# Mutating a nanobody against a putative esterase

Target, a putative esterase from the Terrabacteria group: MALIRCDFHSEALGMGTAMTVLLPERADSTIGLTGSVPAGDPPMLYLLHGLSDDDTIWPRRTSIERYVAPLGLAVVMPQAGRSFYADEANGNRYWTFLSAELPEVCRSFFRLSQRREDTFVAGLSMGGYGAVKWALRDPGRFAAAASLSGALDVARRRDHPTSPVDPAVWRTAFGDRQVPGSDDDTVALLERAGAGCR

Starting nanobody binder, numbered sequentially along the chain: QVQLVESGGGSVQAGGSLRLSCAASGSLFFLSDLGWYRQAPGKQRELVAAIFFLGFPNYADFVKGRFTISRDNAKNTVYLQMNSLKPEDTAVYYCKAMLILYVKGGKPLEYWGQGTQVTVSS

Structure prediction before any mutation:
Amino acid sequence: MALIRCDFHSEALGMGTAMTVLLPERADSTIGLTGSVPAGDPPMLYLLHGLSDDDTIWPRRTSIERYVAPLGLAVVMPQAGRSFYADEANGNRYWTFLSAELPEVCRSFFRLSQRREDTFVAGLSMGGYGAVKWALRDPGRFAAAASLSGALDVARRRDHPTSPVDPAVWRTAFGDRQVPGSDDDTVALLERAGAGCR
Amino acid sequence: QVQLVESGGGSVQAGGSLRLSCAASGSLFFLSDLGWYRQAPGKQRELVAAIFFLGFPNYADFVKGRFTISRDNAKNTVYLQMNSLKPEDTAVYYCKAMLILYVKGGKPLEYWGQGTQVTVSS
Repeated sequence: MALIRCDFHSEALGMGTAMTVLLPERADSTIGLTGSVPAGDPPMLYLLHGLSDDDTIWPRRTSIERYVAPLGLAVVMPQAGRSFYADEANGNRYWTFLSAELPEVCRSFFRLSQRREDTFVAGLSMGGYGAVKWALRDPGRFAAAASLSGALDVARRRDHPTSPVDPAVWRTAFGDRQVPGSDDDTVALLERAGAGCR
Repeated sequence: QVQLVESGGGSVQAGGSLRLSCAASGSLFFLSDLGWYRQAPGKQRELVAAIFFLGFPNYADFVKGRFTISRDNAKNTVYLQMNSLKPEDTAVYYCKAMLILYVKGGKPLEYWGQGTQVTVSS
């Protein structure tokens, strides 16, 4: 697989940022799926990092390359700081970056399938929360989402008895916003998806 | 939508080894949590081992390093290598797949195989 460090300007963030990308290499007959994916346009996974990490955690500390190599799957690993993948109340627009800008940047830089059936999102901890939130807020984009050890109930995570969110981190991301019942509440989003997103 | 077919069961003497295989159909195998469960006669089904997205394994305490779970994403297959088998390991072994989230329904989907018999004689 090709391993790419992509440094680029983000209009949503108003600054330079980076992402780590894995692309399938030349082996179209071994990468393509019969009748589901065009040759040369691989399926793709957005892979979201946790609170204490950046985009480099995945190639450095996990088996992601080995895991996806036989699938012919591209992997996009963006950098989102400690934002909870939100438009930060006292910081940068990481939700706008993730949900609107990043897909267009990836489309312009890489040949990736744009089919919903070929688009996935996953993440760890904060990234698991981000993955589920994105999939529920943009259900037309993804076939599936996965959360590894994600605290989906971020509203209760704030004051968790043994591992609460750092108040400074919370204030930067959400400020005084009412997260319960909002579009940042994945429990509420799941309930609304069952009731109204049919 | 997902089908699971177990193989590799059979009879073996105590101290022997078996390798169970579970072949999965379906497009979402790589995102699925996969596991092996067992059920002895008159007992409840219990977890033996699970393997998560990215290949992180989890084992029941009674395994004690005797069994190894692995996945092969190229073959859509999960394995259970069972070493140092004991008569108390005699059970029907079931493969399970759990899809974490289908965006369309927002609920995890759970699939089971038909089971494979493992018999360990003393």

All structures here, and the effect of each mutation, are inferred by computation rather than measured.

## 1. Y102R+G105E

Suppose the budget covers only candidates predicted to improve binding. Does Y102R+G105E qualify?

It qualifies: predicted binding goes up from the starting design. Both mutations lie in the binder's CDR3 loop. Position 102 only grazes target A143, as either tyrosine or arginine. Binder G105 has no consistent partner, and the glutamate replacing it just reaches target C197.

Such light contacts do not explain the gain, and neither mutation can be credited alone. Both are carried into the template, the best design so far, on which each new candidate is built.

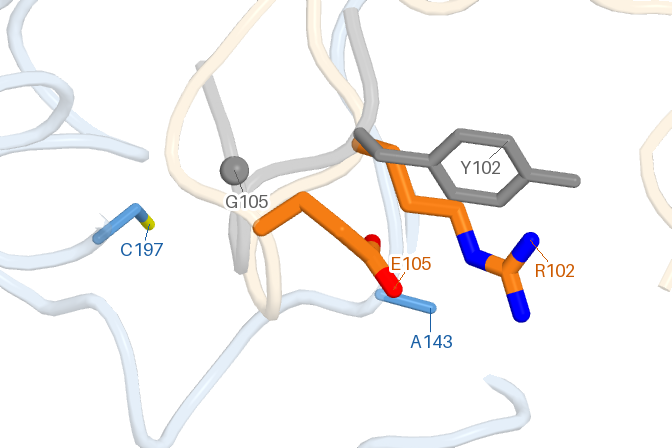
Y102R+G105E beside target A143 and C197, with old side chains in gray, new ones in orange and target residues in blue. The close-ups each come from a single predicted structure, whose polar contacts are dashed; the text follows the consensus of the predictions, so the two can differ.

## 2. F30N+R102F

Is F30N+R102F an upgrade over the template for predicted binding?

No, it is predicted to be a large downgrade. In the template, F30 of the binder's CDR1 nestles among target Y67, L71, L73 and F120 and makes a backbone hydrogen bond to Y67, while binder R102 only brushes target A143. The candidate cannot be placed reliably on the target, so its new contacts are unknown.

Putting a small, polar asparagine into that hydrophobic cluster is a plausible cause, but the pair does not separate the two mutations. Neither is kept.

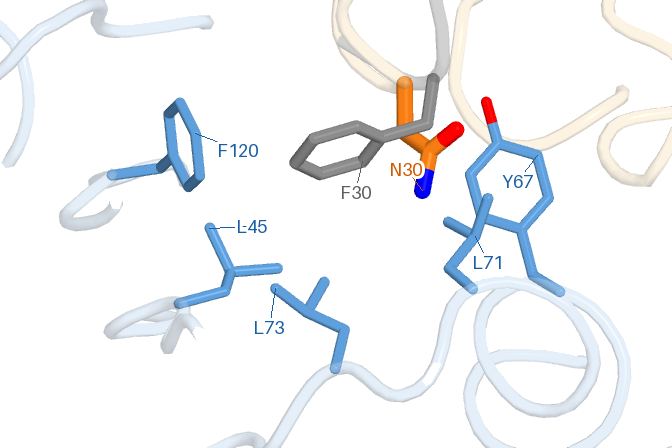
F30N laid onto the template's pose, with target L45, Y67, L71, L73 and F120.

## 3. F53S

Judge the F53S candidate: does predicted binding to the target drop?

Yes, it is predicted to drop sharply. F53, in the binder's CDR2, rests against target L45, L47 and A122 on the strands and Y67 on a helix. Serine offers only a backbone hydrogen bond to Y67. Elsewhere, binder L31, L54 and F56 lose their packing on target A144, I64 and L148, respectively.

New contacts from binder L101 to target L190 and from binder V103 to target A135 do not compensate. This nonpolar patch appears to need a large hydrophobic side chain, and the template keeps F53.

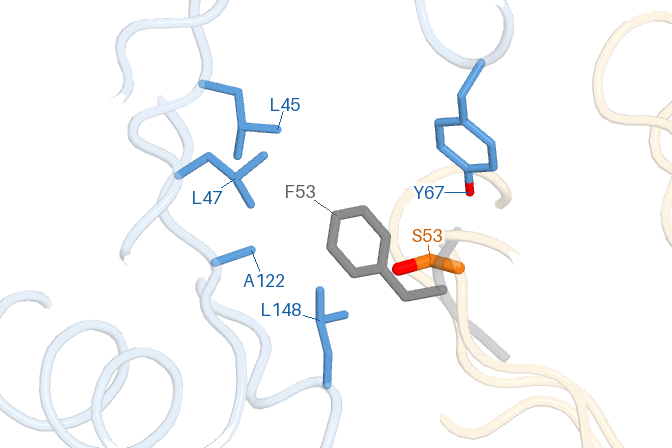
F53S with target L45, L47, Y67, A122 and L148.

## 4. R102M

If only predicted improvements earn a place in the budget, does R102M get one?

It does not; predicted binding goes down. Arginine at this CDR3 position lightly touches target A143, and methionine lightly touches both A143 and A144. Binder V103 gains packing on target A135, while binder L99 loses it on target A144.

This single mutation shows that arginine is favored over methionine here. A charged side chain may suit a position so loosely engaged with the target, although the contacts give no clear reason. R102 stays.

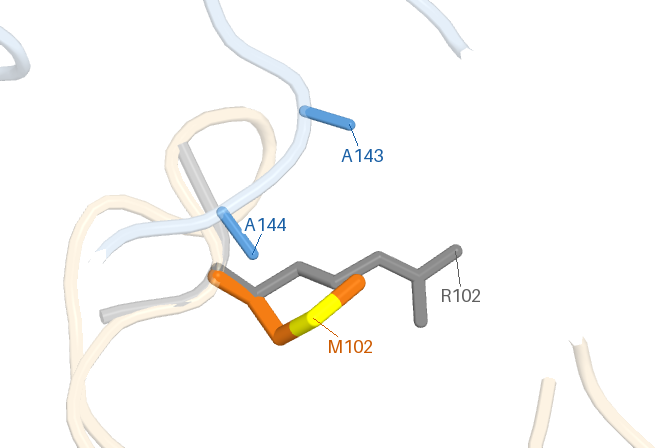
R102M beside target A143 and A144.

## 5. I100D

Would I100D be an upgrade on the template's modelled binding?

No, it is a sideways move in the prediction. I100, in the binder's CDR3, leans on target S147 in a strand. Aspartate instead sits against target A146 and hydrogen bonds to the backbone of S147.

The new bond may roughly offset the cost of trading a hydrophobic side chain for a charge at the interface. The mutation is not carried forward.

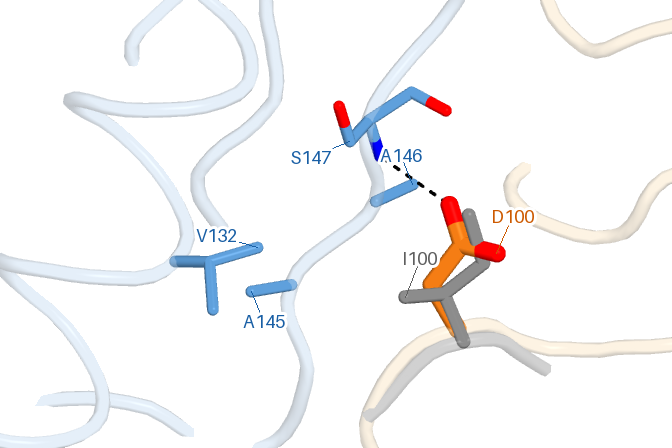
I100D with target V132, A145, A146 and S147.

## 6. I100M

Consider I100M: does computed binding fall?

No, computed binding climbs. Where the binder's isoleucine packs only against target S147, methionine keeps that contact and also reaches target A146 and L152.

Methionine is longer, unbranched and flexible, which probably lets it lie along more of this mostly nonpolar surface. Aspartate also reaches A146 without a gain, so the benefit may come from touching L152 or from extending the contact without a charge. I100M joins the template.

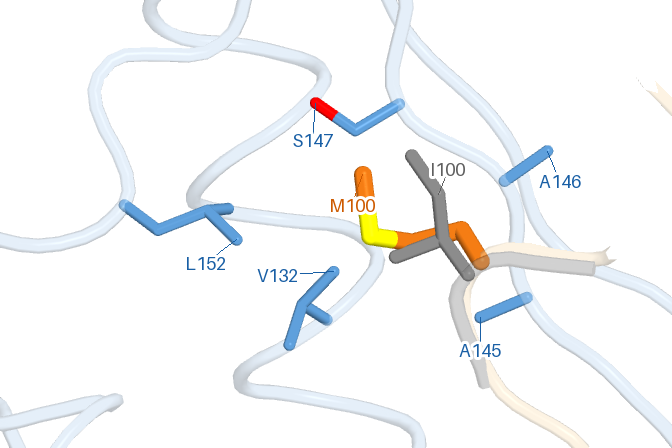
I100M with target V132, A145, A146, S147 and L152.

## 7. F52A

Does F52A qualify for a budget reserved for predicted gains in binding?

It does not; predicted binding is flat. F52 of the binder's CDR2 lies against target L148, which the much shorter alanine hardly reaches. Binder F56 also loses its hold on L148, but binder F53 picks that residue up, and binder L31 gains target A145.

Neighboring side chains seem able to cover for the missing ring, in contrast to the loss of the ring at position 53. With nothing gained, the template retains F52.

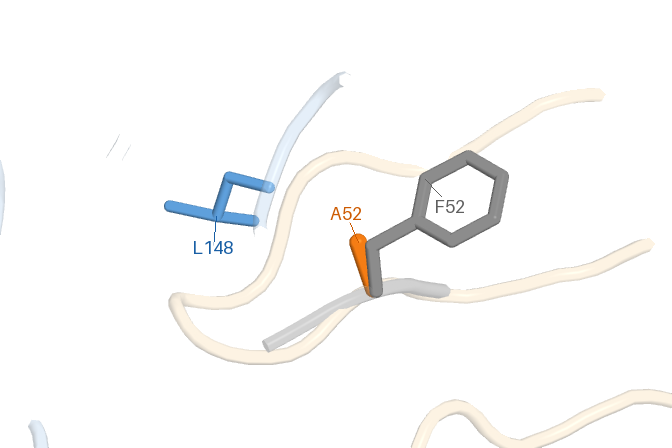
F52A beside target L148.

## 8. G55Q+F56Y

Is G55Q+F56Y expected to be an upgrade for binding?

No, it is a predicted downgrade. In the template's CDR2, G55 skims target Y67 and F56 presses on target L148. In the candidate, Q55 takes up L148 and Y56 has no lasting contact. Binder L54 loses its backbone hydrogen bond to target Y67, although binder L31, F53 and V103 gain target A145, L148 and A135, respectively.

Glycine permits backbone shapes that other residues resist, so replacing it may disturb the loop. The added hydroxyl at position 56 could also contribute. Both mutations are left behind.

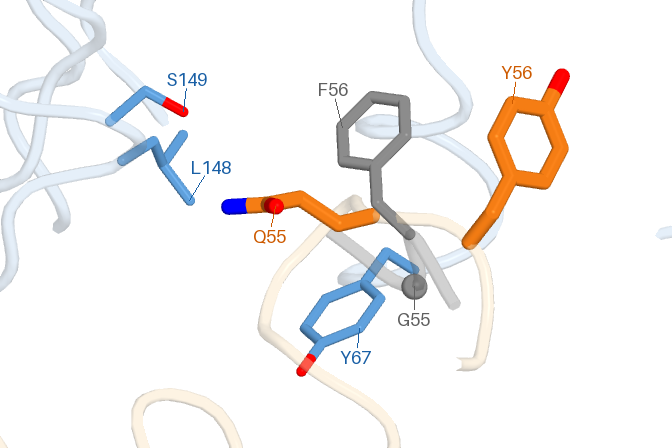
G55Q+F56Y with target Y67, L148 and S149.

## 9. K104E

Judge K104E: does modelled binding to the target drop?

No, modelled binding holds steady. Whether lysine or glutamate, this CDR3 residue makes only glancing contact with target R116, A143 and C197.

Reversing a positive charge near an arginine could create a salt bridge, but none appears. The side chain is probably too loosely engaged for its charge to matter much, and the template is unchanged.

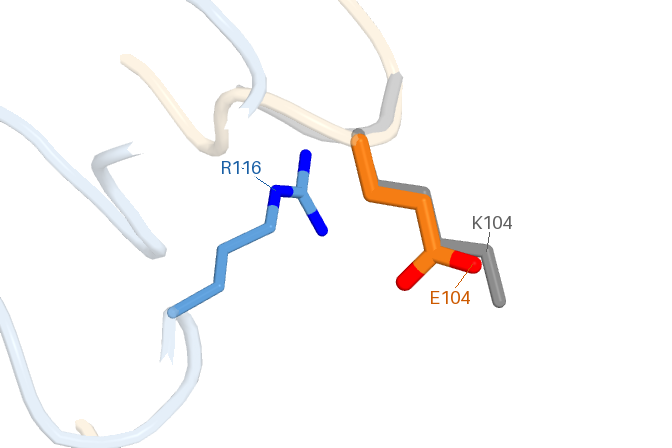
K104E beside target R116.

## 10. F52Y+G106S

With funds only for candidates expected to bind better, does F52Y+G106S make the cut?

It does not; expected binding stays level. In the binder's CDR2, F52 packs against target L148, whereas tyrosine merely brushes target Y67 and L148. In CDR3, G106 skirts target L190, A193, G194 and C197, and serine settles onto A193 in that helical stretch.

One contact loosens as another firms up, so the mutations may cancel, or each may matter little. The second reading agrees with the tolerance for F52A. Neither is adopted.

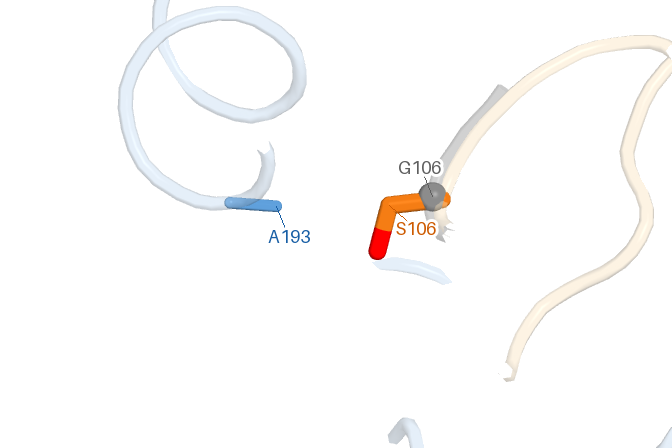
G106S beside target A193.

## 11. F30L

Does F30L upgrade the template's predicted binding?

No, the prediction is a steep downgrade. The ring of binder F30 fits among target Y67, L71, L73 and F120. With leucine in its place, no dependable arrangement of the complex emerges, so there are no new contacts to compare.

This time the CDR1 mutation stands alone, and it shows that being hydrophobic is not enough. Together with the candidate containing F30N, it suggests that the site needs the size or flat aromatic shape of phenylalanine. F30 remains.

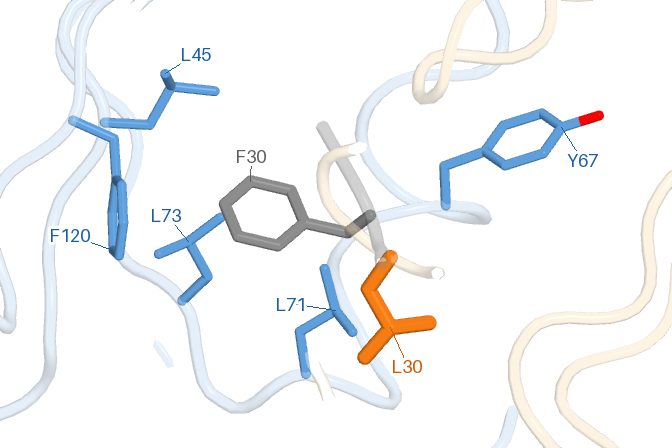
F30L with target L45, Y67, L71, L73 and F120.

## 12. S32M

Take S32M: is binding predicted to drop?

No, it is predicted to rise. Neither serine nor methionine at this position in the binder's CDR1 makes a sustained contact with the target, so the contacts do not explain the result.

An indirect effect on the loop that presents binder F30 and L31 is possible, but that is conjecture. S32M becomes part of the template.

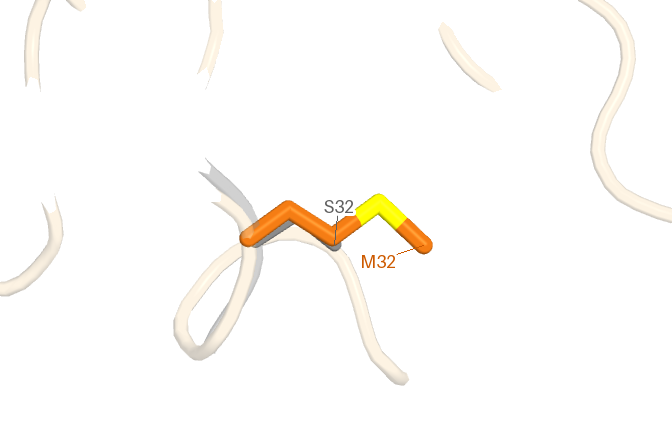
S32M, with no target residue near enough to be drawn.

## 13. L31F

The budget again allows only predicted improvements. Does L31F qualify?

It does not; predicted binding declines. L31, in the binder's CDR1, sits on the target's strands at F120, A144 and A146. Phenylalanine keeps those partners and adds target A122 and A145, while binder F53 and V103 gain target L148 and A135. However, binder L28, F30 and F56 lose their packing on target A144, Y67 and L148, respectively.

The larger ring may crowd its neighbors out of position, including the sensitive F30. Wider contact at one residue need not improve the whole interface, and L31 is retained.

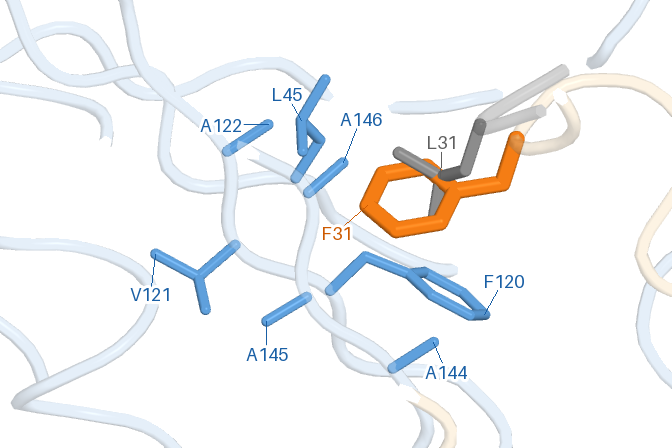
L31F with target L45, F120, V121, A122, A144, A145 and A146.

## 14. K104S

Is K104S an upgrade over the template in computed binding?

No, computed binding moves sideways. The lysine in the binder's CDR3 grazes target R116, A143 and C197, and the shorter serine still grazes R116 and A143.

Positive, negative and small neutral side chains all fare alike at position 104, which suggests that it contributes little to the interface. The template keeps K104.

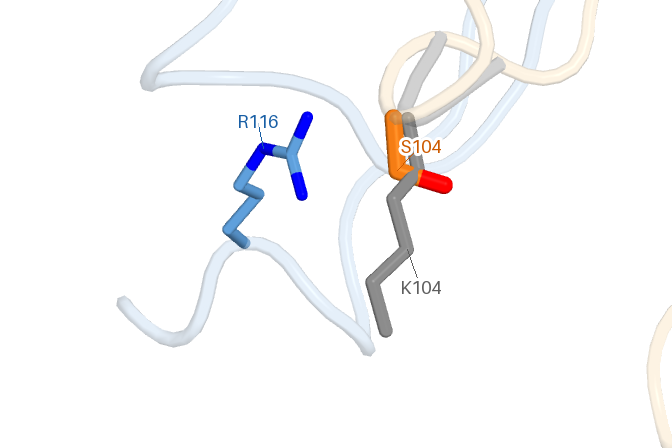
K104S beside target R116.

## 15. L54M+G55L

Judge the L54M+G55L candidate: does predicted binding drop?

Yes, predicted binding drops. L54 of the binder's CDR2 rests on target W58 and Y67, with a backbone hydrogen bond to Y67. Methionine spreads across target W58, T62, I64 and Y67 but lacks that bond. Binder G55 only skims Y67, whereas leucine packs against target L148. Binder F53 also gains L148, and binder F56 loses it.

As with G55Q+F56Y, the glycine and the hydrogen bond from position 54 disappear together, which points to an altered loop shape. Losing the F56 contact is a less convincing cause, because F52A loses it at no evident cost. Position 55 is never mutated alone, so its role remains an inference. The pair is not kept.

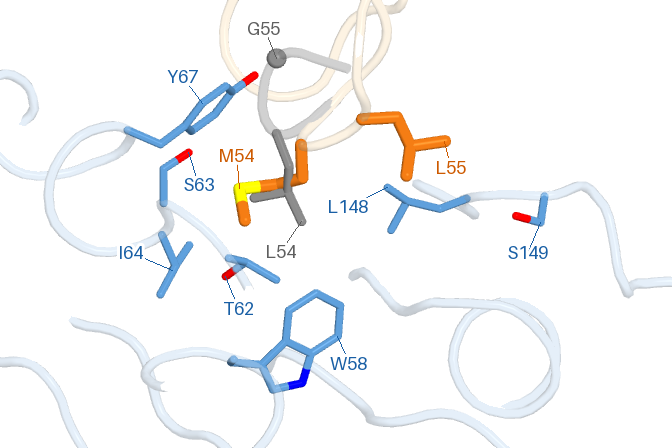
L54M+G55L with target W58, T62, S63, I64, Y67, L148 and S149.

## The best design

The best design carries S32M+I100M+Y102R+G105E. It is predicted to bind far better than the starting nanobody, and its interface is modelled with confidence.

Its sequence: QVQLVESGGGSVQAGGSLRLSCAASGSLFFLMDLGWYRQAPGKQRELVAAIFFLGFPNYADFVKGRFTISRDNAKNTVYLQMNSLKPEDTAVYYCKAMLMLRVKEGKPLEYWGQGTQVTVSS

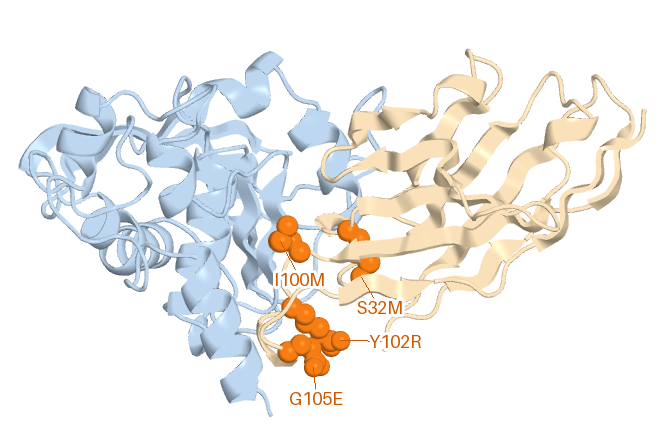
The whole final complex, with the target in pale blue, the binder in pale orange and the side chains that differ from the start as orange spheres.

## What this target wants from a binder

The predictions favor a largely hydrophobic interface built around two binder phenylalanines. F30 fits among target Y67, L71, L73 and F120, and F53 covers target L47, Y67 and A122. Beside them, binder L28 and L31 lie on target F120 and A144, with leucine preferred to phenylalanine at 31. Target Y67 is a hub, hydrogen bonding with binder F30, L54 and the framework residues R71 and N73.

In CDR3, binder L101 and V103 add nonpolar packing and pair backbone to backbone with target A145 and A143. The predictions favor methionine at binder position 100, reaching target A146 and L152. They also prefer methionine to serine at 32 and arginine to methionine at 102, for reasons the contacts leave open. Binder E105 is supported only in combination with R102, and the mutations tried at 52, 104 and 106 make little difference.

The predictions argue most strongly against giving up the binder's rings at 30 and 53. They also disfavor extra bulk at 31, and paired CDR2 mutations that replace G55 and lose the backbone hydrogen bond from position 54 to target Y67.